A glutamate on one helix of the target, a STAS domain-containing protein, lay where both chains of the starting antibody Fv converged. Around it ran a site that extended from an N-terminal strand to a pair of arginines on another helix. All structures and binding outcomes described here came from computation, not measurement.

Target sequence: MTAHPPGDGLTVTTPDRRTAHLHLSGELDHTTAEELLAAALQQIAAQPHLRDLHLDCAHVRACDPMGLSLLLALHRRTSAAGIHLHLDARPPAMDRLLTVTGTLTHLTSPPGEQGTVPAG

Starting design: VH: QVHLVQSGSELKKPGASVKVSCKASGYFIFLPALKWVRQAPGQGLEWMGWIFIDDGETAYAQGFTGRFVFSLDTSVDTAFLEISSLKTEDTGIYYCATLFAVPESGSTGTLRYKAVWGRGTLVTVSS VL: QSVLTQPPSASGTPGQSVNISCSGSSSNIGAKSVYWYQQLPGTAPKLLIYRNDMTASGVPDRFSGSKSDTSASLAISGLRSEDEADYYCATTDLSTYTLLFGGGTKLTVL

Modelled complex:
Amino acid sequence: MTAHPPGDGLTVTTPDRRTAHLHLSGELDHTTAEELLAAALQQIAAQPHLRDLHLDCAHVRACDPMGLSLLLALHRRTSAAGIHLHLDARPPAMDRLLTVTGTLTHLTSPPGEQGTVPAG
Amino acid sequence: QVHLVQSGSELKKPGASVKVSCKASGYFIFLPALKWVRQAPGQGLEWMGWIFIDDGETAYAQGFTGRFVFSLDTSVDTAFLEISSLKTEDTGIYYCATLFAVPESGSTGTLRYKAVWGRGTLVTVSS
Amino acid sequence: QSVLTQPPSASGTPGQSVNISCSGSSSNIGAKSVYWYQQLPGTAPKLLIYRNDMTASGVPDRFSGSKSDTSASLAISGLRSEDEADYYCATTDLSTYTLLFGGGTKLTVL
């Protein structure tokens, strides 16, 4: 039996100059969320025409309150750059955290809607 | 490349305050967060918490929620750690650190990470 | 409450392989990713391994990490005199959301 789940980590794909995908696997805690934010910032800097940043969350096993803080920070950074952040394929535990905290609508809002949060 | 330059050693008496600085060499706004780590003499590393670079929001580890304050001055690309009401057990080396993602050479879509640490600031508290 | 236990010392000769263990619990190593740091004498720590077994940028492949159940191990093959340092494991604590460091292992190269 392997003690290590396959595919834990973060990978990047760029289907075009306006789109980047970050593929998450494993836990989203303050160290892995720091990695996620660092990777996203590298993509924003490397792709001056970036319009859409997709976080593929299908393989995220858990997201804790520090992971949420990192997602909020990422949303602020993408919004400041005019980039739409997408949280794709969120697993139920992640949906539950975002719903209970009232952050889901804010985290998925396009950049031009930076009013009062959560505005519903 | 990104370098974190920390202020020099401090010698203080119990009850005083100290403010340690950590200046980034140019890429401050592109750093995700800055963490502070303490190392007491002859002891291991102890994570103190972190501060987000974009808005200055902080998270402190348990045991560091009172006398320890993280702050930023983005006009000079500098983070600060202030310790008030110093105690002799605050003696140690205080590091600032961050994480930087780099593309892996020869691979499309692969990233690796590099930790960037300041050299540390020795704070000595003695009577 | 949670602690990460490392042997206080380890030793080897140049060219040997050495393993440094890190023991934890189900609330830390059993649930969270393990990181390894090298601290050369008089210097700041350097990240060696992230996410259990991923080598950090610029770290030679002779450093490798592994995790099984509630324990982790750092393996150093082809030991060199410049590997003489303190080595720390680290992980997060599920109950406190803090980064925990092990007590460190002093590696001596004889």

Binder residues are marked HC (heavy chain) or LC (light chain) and numbered sequentially along each chain; unmarked residues, such as that glutamate, E35, belong to the target.

## Candidate 1

HC L111→I with HC Y113→N underperformed the starting design in silico. In CDR-H3, isoleucine preserved the packing against V12 and A39 and added a backbone hydrogen bond with L10. Asparagine still touched E35 but lost tyrosine's hydrogen bond to its backbone, and probably covered the helix less well.

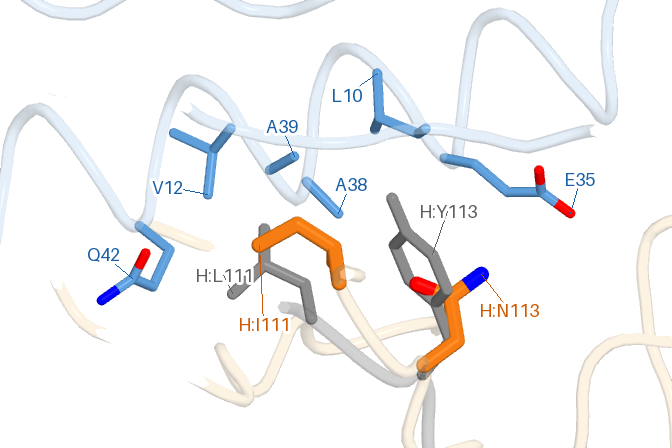
HC L111→I and HC Y113→N near V12, E35 and A39, with old side chains gray, new ones orange and target residues blue. Throughout, dashed lines are the polar contacts of just the one model drawn; only those that persist from model to model count as bonds in the text.

## Candidate 2

HC D55→E, LC T98→F and LC L99→V together matched the starting design. The longer acid in CDR-H2 retained the salt bridge to R76. In CDR-L3, valine settled against H30, whereas phenylalanine, like threonine, only grazed it.

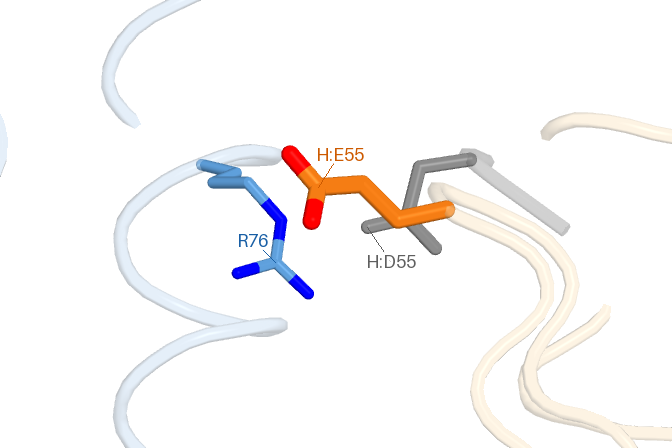
HC D55→E beside R76.

## Candidate 3

Pairing HC I53→T with HC D55→N outperformed the starting design in silico. Threonine hydrogen-bonded to R77, which isoleucine had scarcely reached, while asparagine exchanged a salt bridge with R76 for a hydrogen bond. Between them, HC D54 gained a second salt bridge, to R77. This polar network plausibly suited both arginines, and the candidate became the current lead.

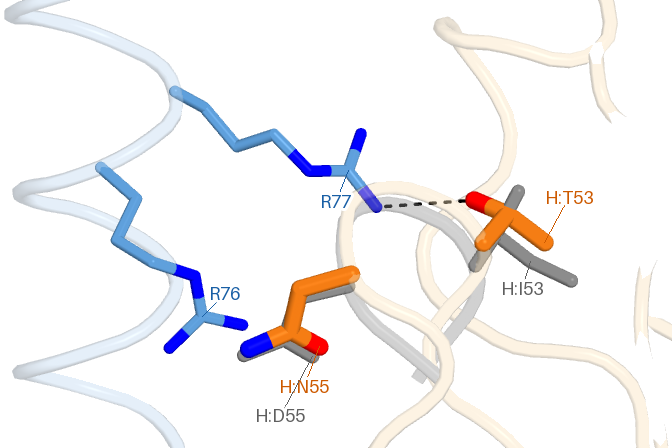
HC I53→T and HC D55→N with R76 and R77.

## Candidate 4

With HC A33→V and HC E104→L, the design outperformed the current lead. Neither position had made steady contact before; now valine in CDR-H1 rested on E34 and leucine in CDR-H3 on V12, while HC S107 gained backbone hydrogen bonds to T14. The added nonpolar packing may have helped, and both mutations were retained.

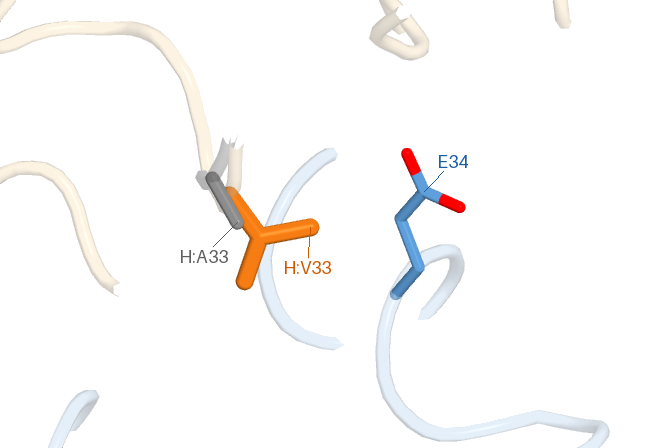
HC A33→V next to E34.

## Candidate 5

HC S107→P, HC Y113→F and LC Y35→K jointly outperformed the current lead in silico and were carried forward. Proline kept the bonds to T14, perhaps stiffening the loop. Both tyrosine replacements gave up hydrogen bonds to E35, but phenylalanine extended its packing from E35 and A38 to A39, lysine stayed against T31, and LC Y50 gained contact with E35.

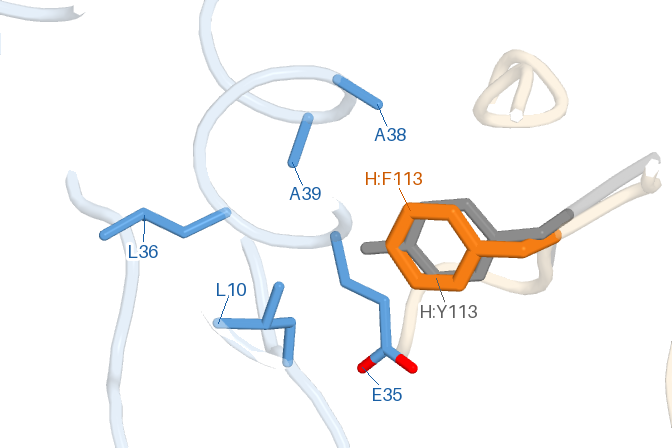
HC Y113→F among L10, E35, A38 and A39.

## Candidate 6

The combination of HC D54→N, LC R51→G and LC Y97→R underperformed by a wide margin. Asparagine lost the salt bridges to R76 and R77. Glycine in CDR-L2 lost the one to E35, along with hydrogen bonds to the D8 and S25 backbones. The new arginine traded packing on D64 and P65 for a salt bridge to D64, apparently too little compensation.

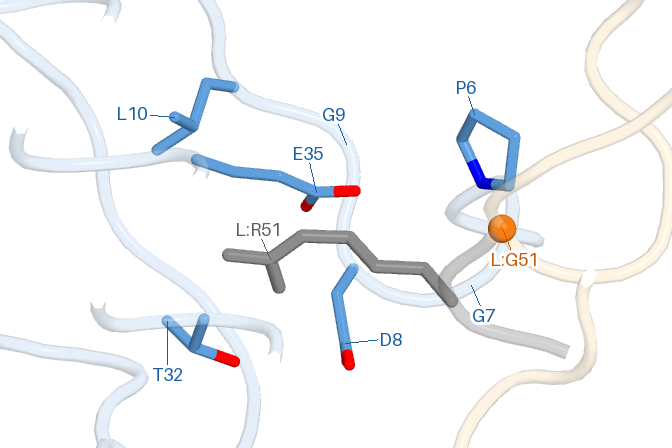
LC R51→G near D8, T32 and E35.

## Candidate 7

HC F100→L and the reversion LC K35→Y left performance essentially unchanged. Leucine only brushed A38, from a position previously without steady contact. Tyrosine hydrogen-bonded to T31 and E35, but LC Y50 lost its E35 contact, possibly an even exchange.

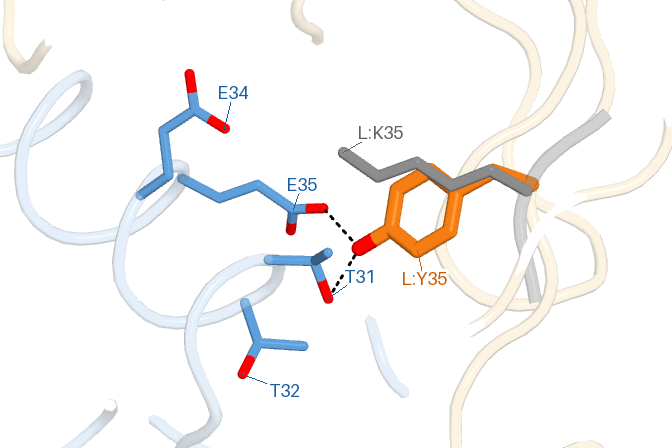
LC K35→Y beside T31 and E35.

## Candidate 8

A candidate carrying HC P32→R, HC N55→E and HC L111→Y performed on a par with the current lead. Arginine forfeited proline's packing on E34, L37, A38 and L41, and CDR-H1 lost backbone bonds to R77. Gains may have offset this: glutamate formed a salt bridge with R76, and tyrosine added hydrogen bonds to Q42 and Q43.

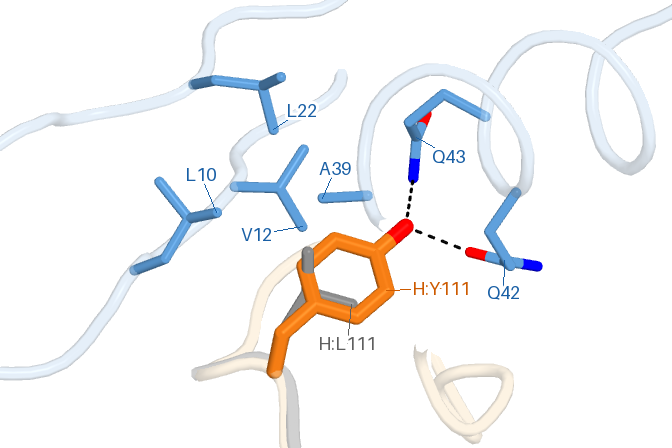
HC L111→Y with V12, A39, Q42 and Q43.

## Candidate 9

Little changed in silico with HC L31→V and LC K32→H. Valine kept the bond to R77, as expected of a backbone interaction. Histidine in CDR-L1 replaced lysine's salt bridge to D64 with a hydrogen bond to D29. HC D54 also lost its bridge to R77, without evident net cost.

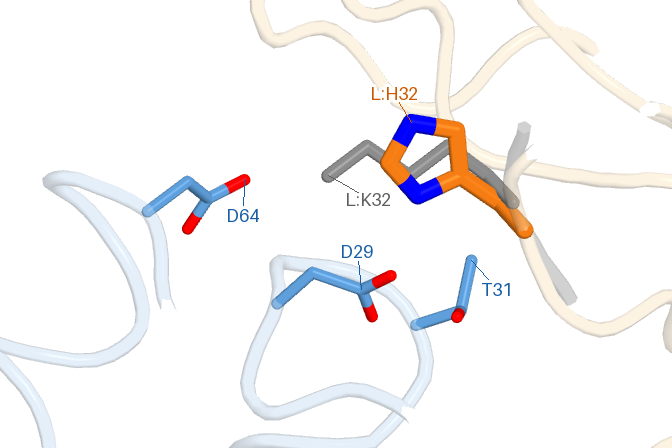
LC K32→H near D29 and D64.

## Candidate 10

HC F113→N combined with LC R51→K underperformed the current lead. Asparagine touched E35 but no longer A38 or A39, while lysine preserved the E35 salt bridge and lost the bond to S25. As in candidate 1, removing the ring was a plausible cause, although it was never tested alone.

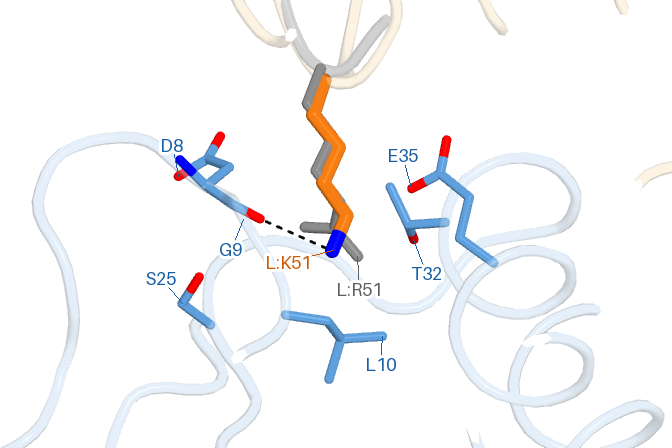
LC R51→K among D8, S25 and E35.

## Candidate 11

Introducing HC P32→G and LC Y50→R gave a result level with the current lead. Glycine largely surrendered proline's helix packing and its bond to R77. The framework arginine added a salt bridge to E35, where tyrosine had only packed, which may have balanced the loss.

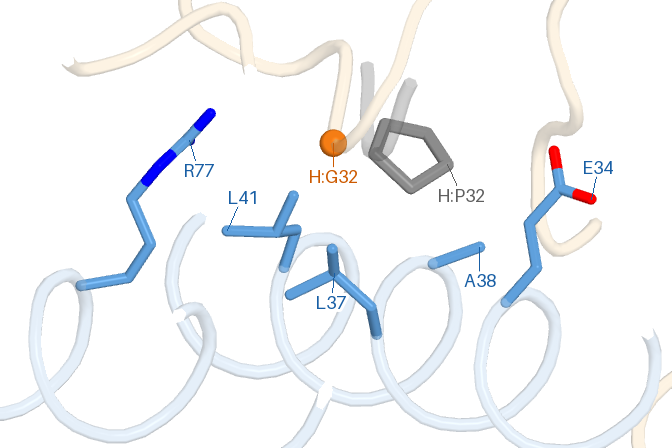
HC P32→G facing L37, A38, L41 and R77.

## Candidate 12

HC D54→Y and LC T92→K greatly underperformed in silico. Tyrosine lay against R76 and R77 but could not replace their salt bridges, and CDR-H1 backbone bonds to R77 were also lost. Lysine's new bonds to H30 and D64 did not rescue the design. Together with candidate 6, this suggested that the arginines needed a nearby negative charge.

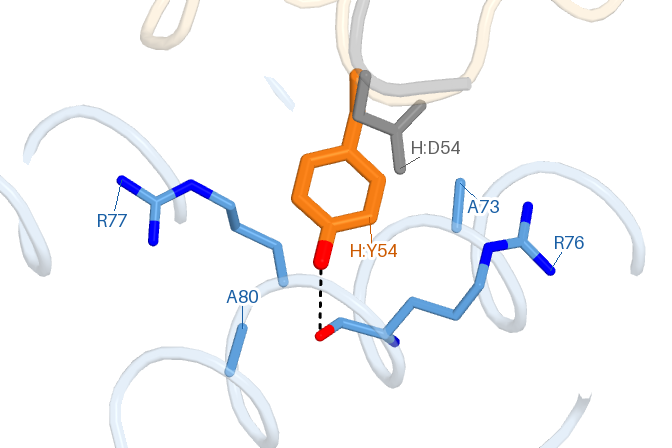
HC D54→Y beside R76 and R77.

## Candidate 13

The design bearing HC L104→F, LC M54→H and LC Y97→A underperformed the current lead. Phenylalanine remained on V12, and histidine added contact with D8 and a bond to the G9 backbone. Alanine, however, lost tyrosine's packing on D64 and P65, the likeliest source of the decline.

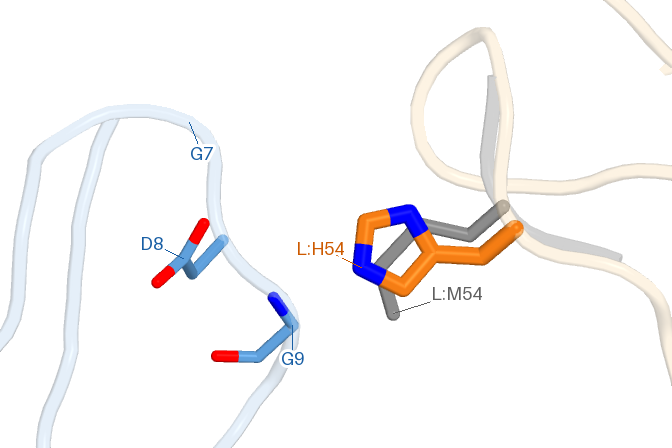
LC M54→H alongside D8 and G9.

## Candidate 14

HC I29→M, HC A101→T and LC K32→H made no appreciable difference. Methionine retained the backbone bond to R77, and histidine again traded bonding to D64 for D29. Threonine hydrogen-bonded to the A38 and A39 backbones, but both it and HC F113 lost packing on A38, perhaps cancelling the gain.

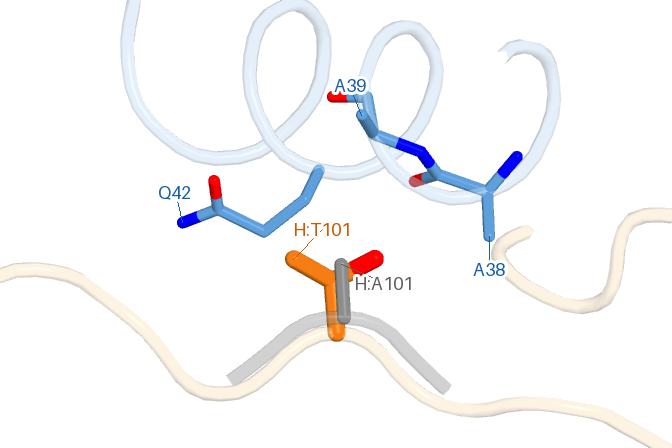
HC A101→T near A38, A39 and Q42.

## Candidate 15

Two tryptophan mutations, HC F113→W and LC Y97→W, underperformed in silico. The first reached L10 but left A38, the second kept D64 and P65, and LC Y50 lost contact with E35. These modest shifts did not clearly explain the result, though the larger rings may have fitted poorly.

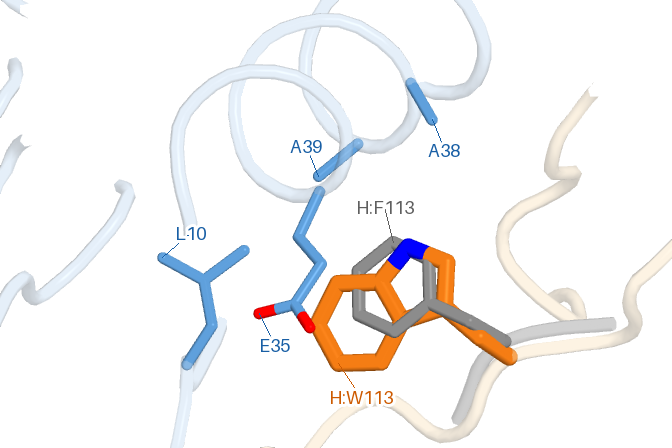
HC F113→W among L10, E35, A38 and A39.

## Candidate 16

LC K32→R with LC M54→Q performed much like the current lead. Arginine added a salt bridge to D29 and contact with E27, while glutamine touched D8 as well as G9. CDR-L3 meanwhile lost packing on H30 and P65, possibly offsetting these additions.

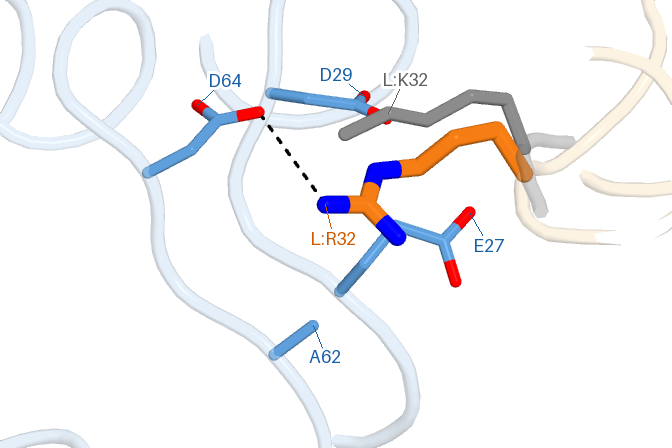
LC K32→R with E27, D29 and D64.

## The final design

Candidate 5 remained the best, far outperforming the starting design in silico with a confidently predicted interface. It carried HC A33→V, HC I53→T, HC D55→N, HC E104→L, HC S107→P, HC Y113→F and LC Y35→K.

Final sequence: VH: QVHLVQSGSELKKPGASVKVSCKASGYFIFLPVLKWVRQAPGQGLEWMGWIFTDNGETAYAQGFTGRFVFSLDTSVDTAFLEISSLKTEDTGIYYCATLFAVPLSGPTGTLRFKAVWGRGTLVTVSS VL: QSVLTQPPSASGTPGQSVNISCSGSSSNIGAKSVKWYQQLPGTAPKLLIYRNDMTASGVPDRFSGSKSDTSASLAISGLRSEDEADYYCATTDLSTYTLLFGGGTKLTVL

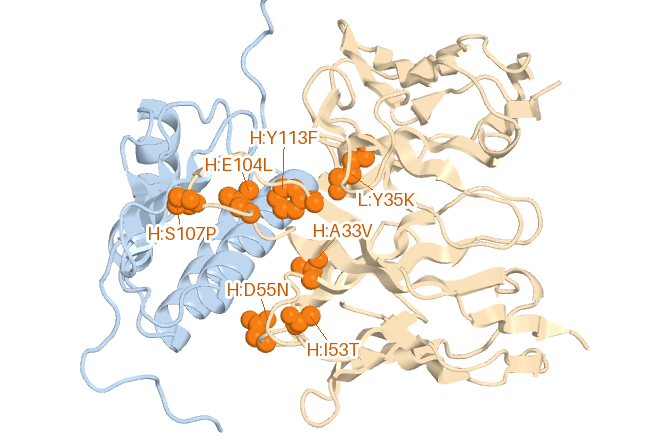
The final complex, with the target pale blue, the binder pale orange and the mutated side chains as orange spheres.

Because mutations always came in groups, preferences at single positions remained inferences. At R76 and R77, the predictions favored the acid HC D54, flanked by the neutral hydrogen-bonding residues HC T53 and HC N55. Along the E34–A39 helix, they favored nonpolar packing from HC V33 and HC F113, with HC K35 and LC R51 supplying positive charge to E34 and E35. The N-terminal strand was best served by CDR-H3 backbone pairing and by hydrophobic HC L104 and HC L111 over V12, while the ring of LC Y97 covered D64 and P65.

The predictions disfavored designs that removed the charge of HC D54 or LC R51, put asparagine or tryptophan at HC 113, or replaced LC Y97. Positions HC 31, HC 32 and LC 32 appeared more tolerant, and extra polar bonds did not reliably improve predicted binding when existing packing or salt bridges were lost.